# Designing a minibinder against a prolyl-tRNA synthetase associated domain

How can one small protein cover nonpolar side chains, satisfy exposed backbone groups and accommodate charged residues at the same site? That was the problem posed by this target, a prolyl-tRNA synthetase associated domain-containing protein from Lachnospiraceae, whose binding site combined largely hydrophobic strands with glutamate-rich helices and loops. All structures and outcomes here were computed with a structural model and remain unverified by measurement.

Target sequence: METSLNFRYTKEKVLDFLDKQGIPYHYKSHEAVYTMEEIERAGIISDGIVFKNLFLRDDKGKNHVLVSVPEAAHIDYKWLNEQVGLKRLGMASGERLEKYLGVEQGSVSPLGVLNDAEHEVLVVMDKKLSDDTEVVVHPNDNTMSVWMKYKDLKKLVTGLGNRLVLLEFEEEVVG

Starting binder, 72 residues: MKEELIKKIREVLEMFYAQGTLNPLKESMIEDAVYFAGKLEEAEKLGISKEELRELVRKEAEKFVEEVKKSR

Computed backbone of the complex, before any changes:
Amino acid sequence: METSLNFRYTKEKVLDFLDKQGIPYHYKSHEAVYTMEEIERAGIISDGIVFKNLFLRDDKGKNHVLVSVPEAAHIDYKWLNEQVGLKRLGMASGERLEKYLGVEQGSVSPLGVLNDAEHEVLVVMDKKLSDDTEVVVHPNDNTMSVWMKYKDLKKLVTGLGNRLVLLEFEEEVVG
Amino acid sequence: MKEELIKKIREVLEMFYAQGTLNPLKESMIEDAVYFAGKLEEAEKLGISKEELRELVRKEAEKFVEEVKKSR
């Protein structure tokens, strides 16, 4: 698709978008990170919450769901499917990541919906986090991390036109 | 047949890694991997309990994390 790269929100364009929306944030640049251990080693200091991000699709490949929730959240996928009205959600391929979120490997975050041309990706987030919680997300590039208020991230998603569903997840209890 | 189960678990772990900042050794992520591997069918064929499948996924995740560390 000859026009796809020109409309892609790179990390710089994500920050420019946040500035234009008047959304307060701060950021840190670092080496590429792929795991929580690497995030800790990169010296990324956060009062906020780091998400796990799971980009999923239904069994027919027509509907896409981005689940962005605290890492410890226990997800009952059968229940999740019912809550969002879809069947057998599975992990989406790298081709789908690029098509719907405009990101390469390692960079999935809710800010990826800036690249969702039709705003078809359904976003699932945690109902229990307070609006004033600071969250840490990649601006479509895993060499940078952005801190912003949860309320602003939710408003960004819905303001773009993506459906946002807030669900209550239980943490895994050992024992 | 265990080899095929390990292969599929491995594929899921690679997809987690491809999707980004993940902690595949955390119990919630182990549970996610069990689900996406679709391994209940294959575990049933092998007579493996859900607990045994979870432990197999954890073992493979430990190997995967060590491999990622060494590749850096």

Each mutant was made by editing the best design so far and was then compared with it. Edits were carried forward only where stated.

1. Tyr35Phe + Phe36Ile altered neighboring aromatics in binder helix 2. Both had touched target Tyr77, and Phe36 had also rested on target Leu56, Gly90 and Met91. Predicted affinity stood far below that of the starting design. The mutant could not be placed reliably on the target. Losing the hydroxyl at position 35, the flat ring at 36, or both may have spoiled the fit.

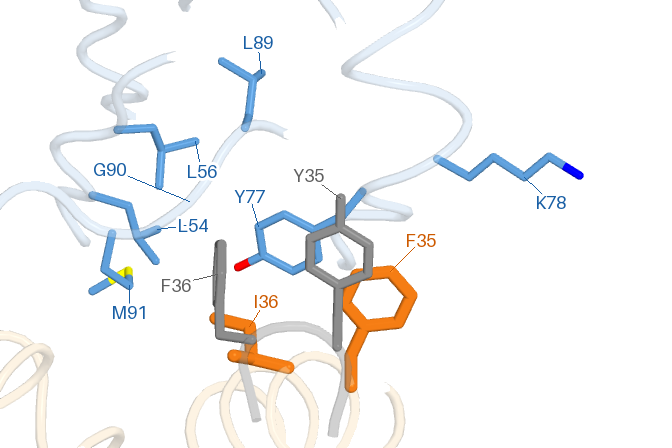
Tyr35Phe + Phe36Ile near target Leu56, Tyr77 and Met91, with old side chains in gray, new ones in orange and target residues in blue. These views use one predicted model apiece and draw its polar contacts as dashes; the description keeps to bonds found in a majority of the models.

2. Gln19Trp + Arg72Met changed helix 1 and the binder's last residue. Gln19 had hydrogen-bonded to the backbone of target Phe55, Ala92 and Val108 and touched Leu97; Arg72 had lain against target Tyr34 and formed a salt bridge with Glu38. The mutant was predicted to bind about as tightly as the starting design. Trp19 contacted target Asn53, Leu54, Phe55, Met91, Leu97 and Val108, while Met72 merely touched Glu38. Broader packing may have offset the lost polar bonds.

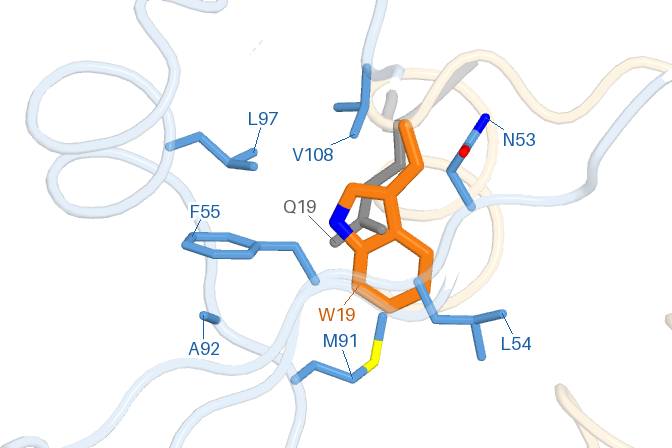
Gln19Trp among target Phe55, Met91, Leu97 and Val108.

3. Arg72Lys exchanged one cation for another beside target Tyr34 and Glu38. The modelled association was about as strong as in the starting design. Lysine kept the salt bridge but gave up the tyrosine contact, which suggested that arginine's guanidinium group was dispensable here.

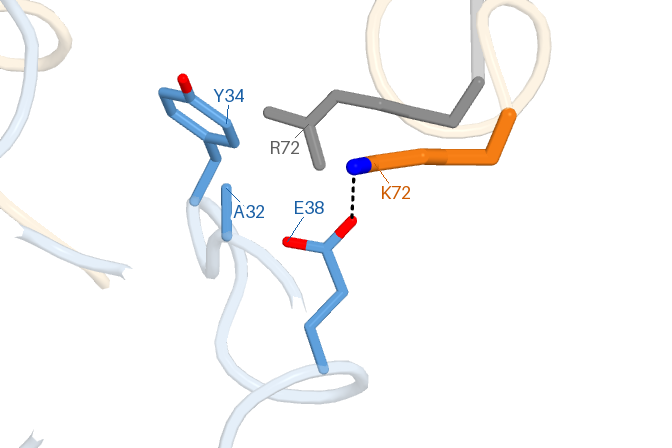
Arg72Lys beside target Tyr34 and Glu38.

4. Tyr35Arg replaced a ring that had leaned on target Tyr77 with a flexible, charged chain. The edit was predicted to reduce affinity. Arg35 still reached Tyr77, but the binder shifted, and its Ser28 lost a hydrogen bond to the backbone of target Glu71. The rigid ring probably seated helix 2 better.

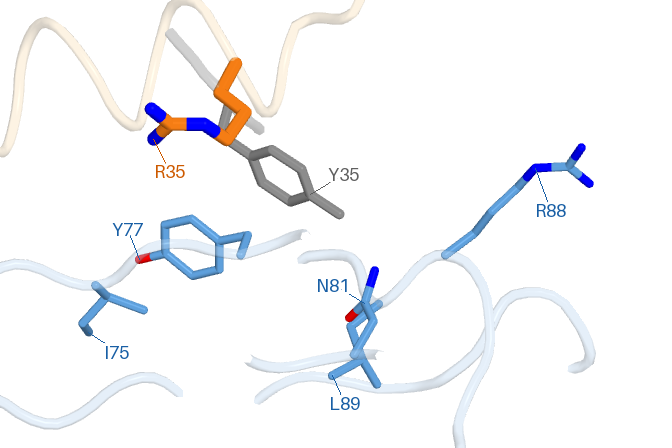
Tyr35Arg near target Tyr77, Asn81 and Arg88.

5. Gln19Phe + Asp32Phe substituted rings for two polar groups. Gln19 had bonded to the target backbone, while Asp32 had formed a salt bridge with target Lys52 and a hydrogen bond with Tyr77. Computed binding was far worse than that of the starting design, and no dependable complex emerged. Because position 19 had accepted an aromatic in mutant 2, the loss of Asp32 was the likelier cause, though neither edit was tested alone.

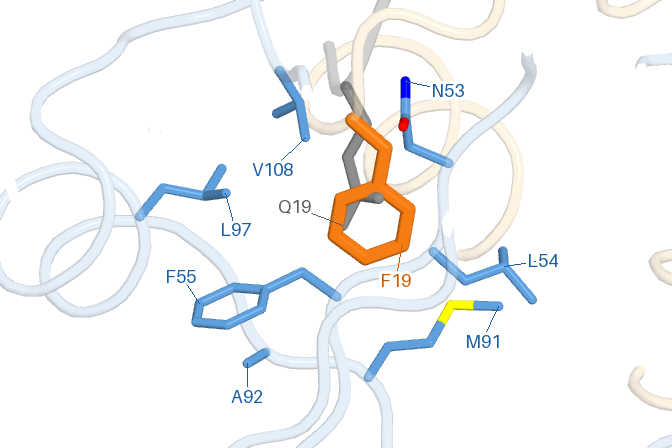
Gln19Phe with target Phe55, Ala92 and Val108.

6. Asn23Gln + Phe36Glu lengthened a binder loop residue that had touched target Met36 and Glu71, and put an acid where a ring had met target Leu56, Tyr77, Gly90 and Met91. Predicted affinity fell far below that of the starting design. The binder's placement became uncertain. Burying a carboxylate among nonpolar groups is costly and could explain the result, although the loop edit may have contributed.

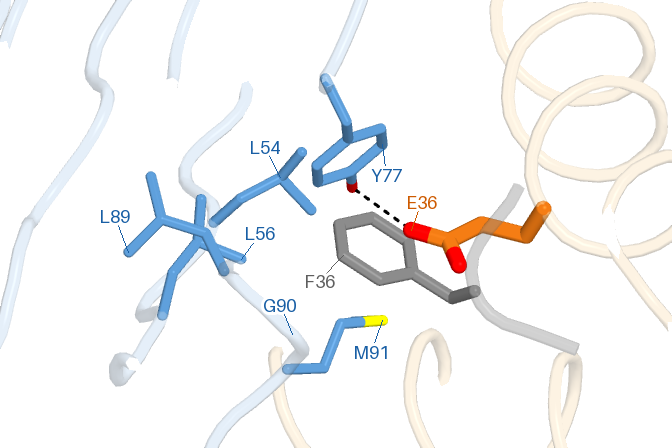
Phe36Glu with target Leu56, Tyr77 and Met91.

7. Phe36Gln alone offered the same nonpolar target patch a neutral amide. This mutant was predicted to bind far more loosely, again without a credible docking arrangement. Replacing Phe36 could thus be damaging even with no added charge, presumably because the patch needed a hydrophobic partner.

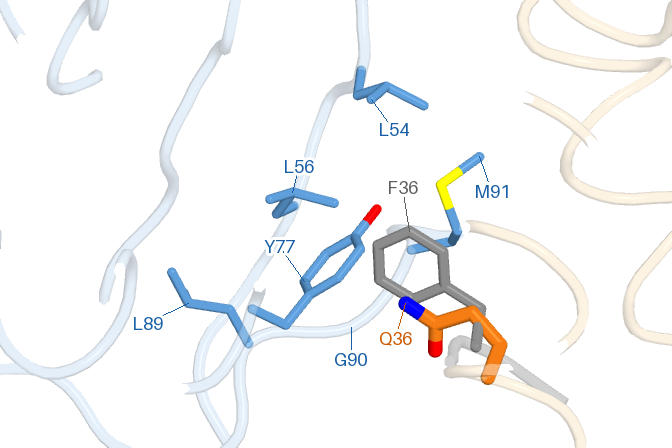
Phe36Gln with target Leu56, Gly90 and Met91.

8. Glu31Asp + Phe36Tyr shortened a helix 2 acid that had hydrogen-bonded to target His74, and added a hydroxyl to the ring on the nonpolar patch. The modelled association was weaker than in the starting design. Asp31 lacked the His74 bond and stayed near the like-charged target Glu172. Tyr36 kept target Tyr77, Gly90 and Met91 but lost Leu56. The hydroxyl may have suited the patch poorly, but this pair could not separate the two effects.

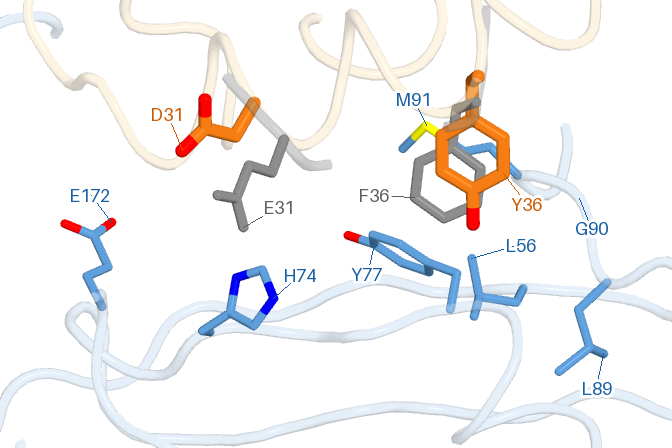
Glu31Asp + Phe36Tyr with target Leu56, His74, Tyr77 and Glu172.

9. Gln19Asn removed one methylene from the side chain that had reached the backbone of target Phe55 and Ala92. The edit was predicted to lower affinity. Asn19 kept the hydrogen bond to Phe55 but lost those to Ala92 and Val108, along with packing against Phe55 and Leu97. Since bulky tryptophan had been tolerated, reach seemed to matter more than the amide itself.

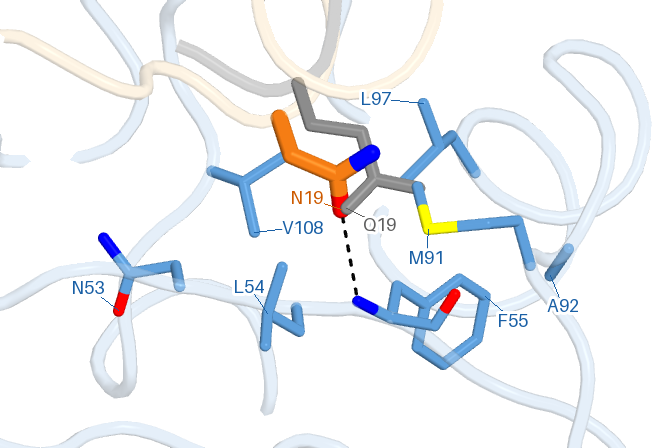
Gln19Asn with target Phe55, Ala92, Leu97 and Val108.

10. Lys26Arg + Ser28Ala edited the binder's loop and the start of helix 2. Lys26 had touched target Glu71 and Ala72; Ser28 had touched Ala72 and hydrogen-bonded to the Glu71 backbone. Computed binding was better than that of the starting design, and both edits were carried forward. Arg26 formed salt bridges with target Glu40 and Glu71, while Ala28 still rested on Ala72. A broad guanidinium group spanning acids plausibly outweighed the lost hydrogen bond, though alanine's preference for helices may also have helped.

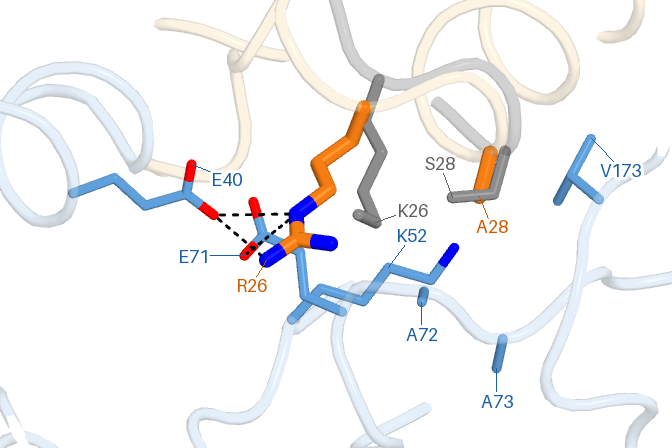
Lys26Arg + Ser28Ala with target Glu40, Glu71 and Ala72.

11. Ala18Glu + Thr21Met enlarged two residues around the end of helix 1. Ala18 had shared a backbone hydrogen bond with target Gly106, and Thr21 had only grazed target Met36 and Lys52 through Leu54. Predicted affinity stood below that of the best design so far. Glu18 kept the backbone bond and touched target Gln105, while Met21 scarcely reached target Tyr34. Contacts with target Thr35, Glu37 and Met91 were lost elsewhere, so the larger side chains may have unsettled their neighbors.

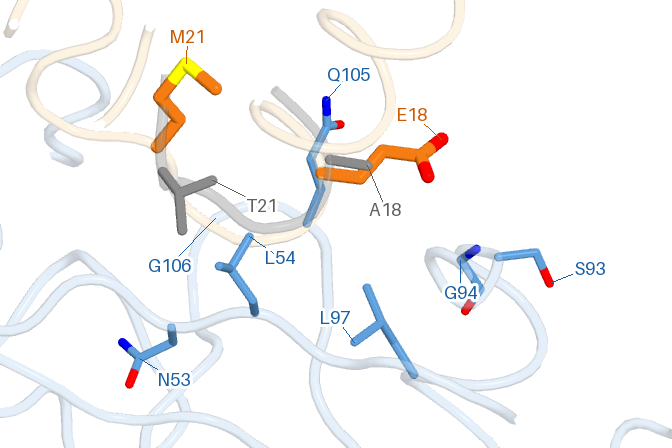
Ala18Glu + Thr21Met with target Asn53, Leu54, Gln105 and Gly106.

12. Pro24Ala + Lys69Phe replaced a loop proline that had lain against target Glu37 and a helix 4 lysine near the like-charged target Arg41. The mutant was predicted to bind more loosely. Ala24 made a backbone hydrogen bond to Glu37, and Phe69 contacted target Glu38 and Arg41. These contacts did not explain the decline; the loop may have become more flexible without proline.

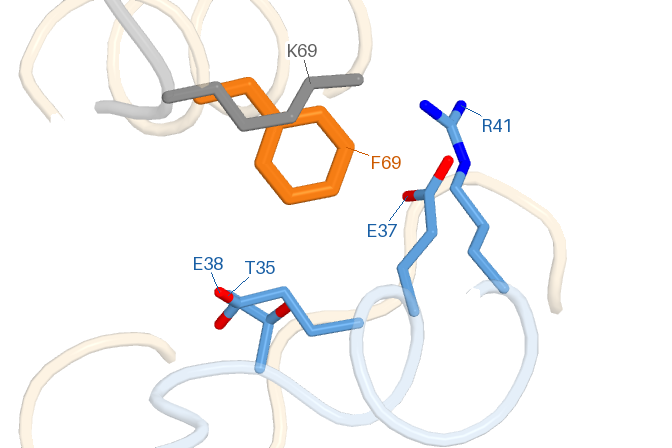
Lys69Phe with target Glu37, Glu38 and Arg41.

13. Ala18Ile + Met29Phe added hydrophobic bulk to helices 1 and 2. Ala18 had bonded through its backbone to target Gly106, whereas Met29 no longer had a consistent target partner. The modelled association was stronger than in the best design so far, and both edits were kept. Ile18 retained the backbone bond, Phe29 made no lasting contact, and binder Thr21 now touched target Met36. The contacts explained little, so either edit may have acted indirectly, through the binder's own packing.

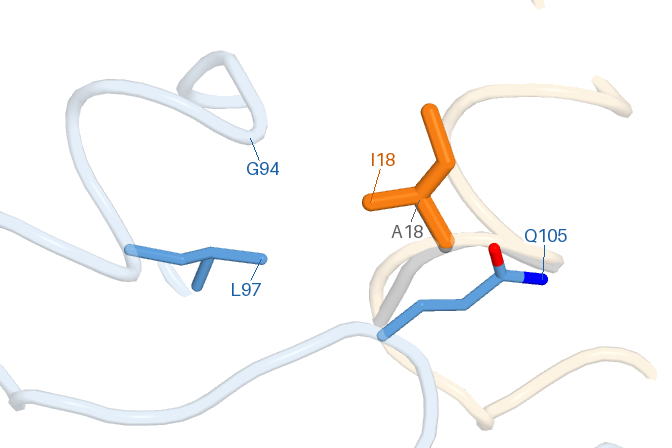
Ala18Ile near target Gly94, Leu97 and Gln105.

14. Tyr35His + Arg72Ile changed the ring against target Tyr77 and the cation engaging target Tyr34 and Glu38. The pair was predicted to reduce affinity greatly, and no trustworthy binding geometry remained. Position 72 had tolerated methionine and lysine, so suspicion fell on the smaller, more polar histidine, although its effect was not isolated.

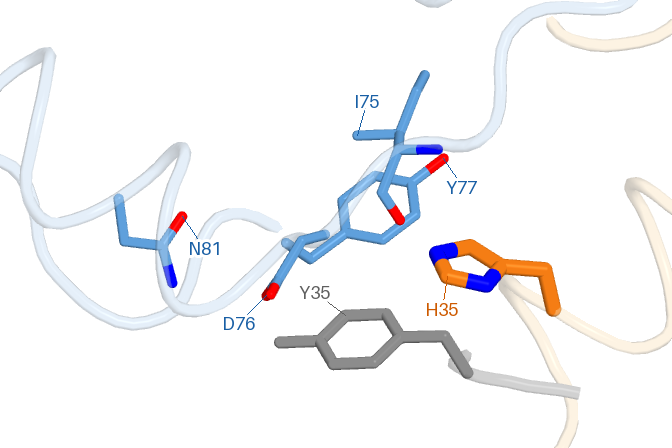
Tyr35His, laid onto the earlier design's pose, with target Ile75, Tyr77 and Asn81.

15. Gly20Thr + Leu25Tyr altered the binder loop. Gly20 had brushed target Tyr34 through Met36 and Gly106, while Leu25 had lain across target Glu37, Glu40 and Arg41. Computed binding was worse than that of the best design so far. Thr20 hardly met the target, Tyr25 made no persistent contact, and binder Pro24 lost its hold on Glu37. Losing leucine's packing or glycine's backbone freedom could each have been responsible.

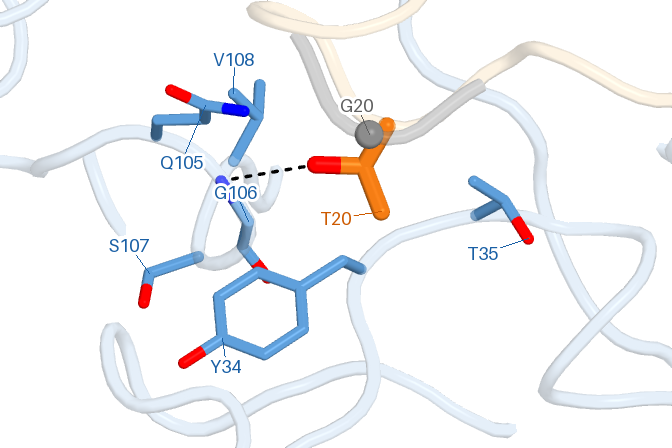
Gly20Thr near target Tyr34, Thr35 and Gly106.

16. Glu31Asp, now alone, shortened a helix 2 side chain that by this stage only skimmed target His74. Predicted affinity rose above that of the best design so far, and the edit was retained. Asp31 packed against His74 and hydrogen-bonded to it, and binder Glu27 and Ala28 gained contact with target Glu172. The shorter acid apparently fitted this arrangement better. That pointed to Phe36Tyr as the liability in mutant 8, although the surrounding sequence had since changed.

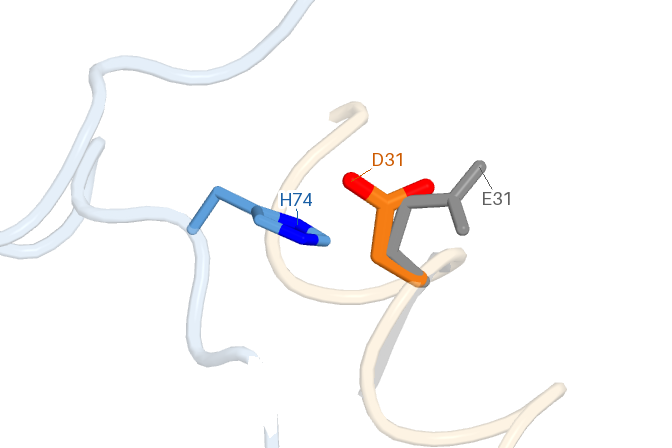
Glu31Asp beside target His74.

17. Met15Leu + Asp32Asn changed a helix 1 residue touching target Met91 and neutralized the acid bonded to target Lys52 and Tyr77. The mutant was predicted to bind far more loosely. Leu15 still met Met91, whereas Asn32 touched Tyr77 but lost both the salt bridge and the hydrogen bond. Because asparagine nearly matches aspartate in shape, the missing charge was the probable cause, consistent with mutant 5.

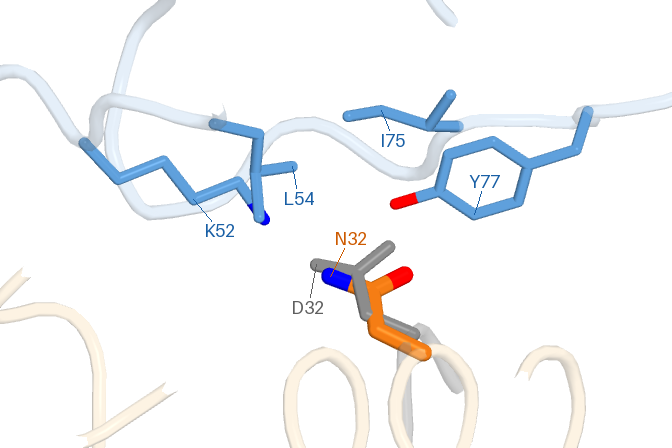
Asp32Asn with target Lys52 and Tyr77.

18. Ala28Asp introduced an acid where the binder's alanine had nestled against target Ala72 and Glu172, with a backbone hydrogen bond to the latter. The modelled association was far weaker than in the best design so far. Asp28 made only glancing contact, and the binder loop lost interactions with target Glu37 and Glu40. The carboxylate was probably crowded and repelled by target Glu71 and Glu172, in a space that had accepted small, neutral serine and alanine.

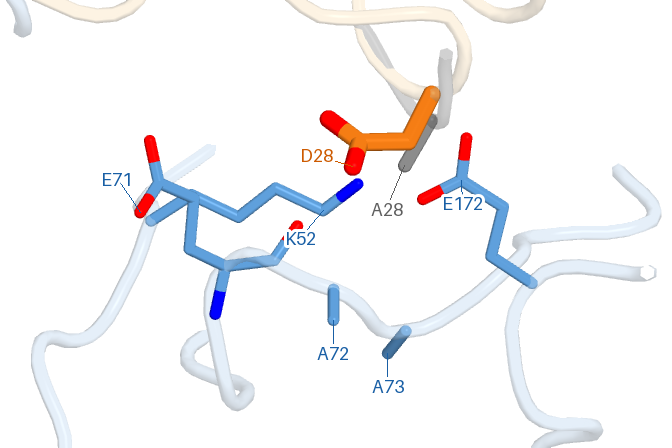
Ala28Asp with target Glu71, Ala72 and Glu172.

The best design overall was mutant 16, which carried Ala18Ile + Lys26Arg + Ser28Ala + Met29Phe + Glu31Asp. Its interface was modelled with confidence, and its predicted binding was far better than that of the starting design.

Final sequence: MKEELIKKIREVLEMFYIQGTLNPLREAFIDDAVYFAGKLEEAEKLGISKEELRELVRKEAEKFVEEVKKSR

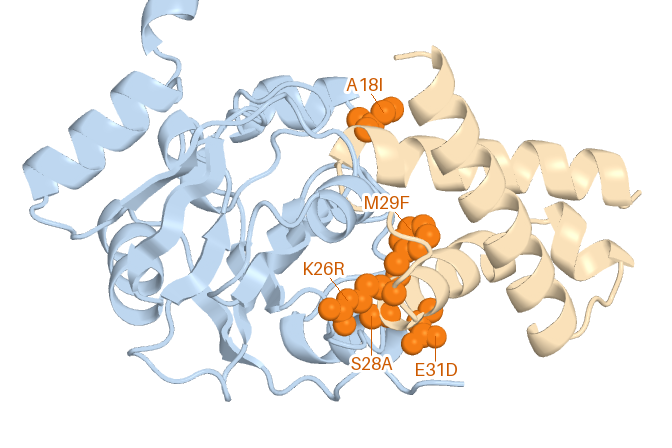
The final complex, with the target in pale blue, the binder in pale orange and side chains that differ from the start as orange spheres.

The predictions favored a binder whose helix 2 presented Phe36 to the nonpolar patch around target Met91, Tyr35 to target Tyr77, and a negatively charged Asp32 to target Lys52, though the evidence for Asp32 came from paired edits. They also favored a short acid at binder position 31 for target His74, a small neutral residue at 28, and enough length at 19 to reach target Phe55 and Leu97. Arg26, facing the target's glutamates, belonged to an improving pair, as did hydrophobic Ile18 and Phe29, while position 72 appeared comparatively permissive.

They disfavored polar replacements at binder position 36, arginine at 35, an acid at 28, a shortened amide at 19, and pairs of edits that neutralized Asp32 or disturbed the loop's Gly20, Thr21, Pro24 or Leu25.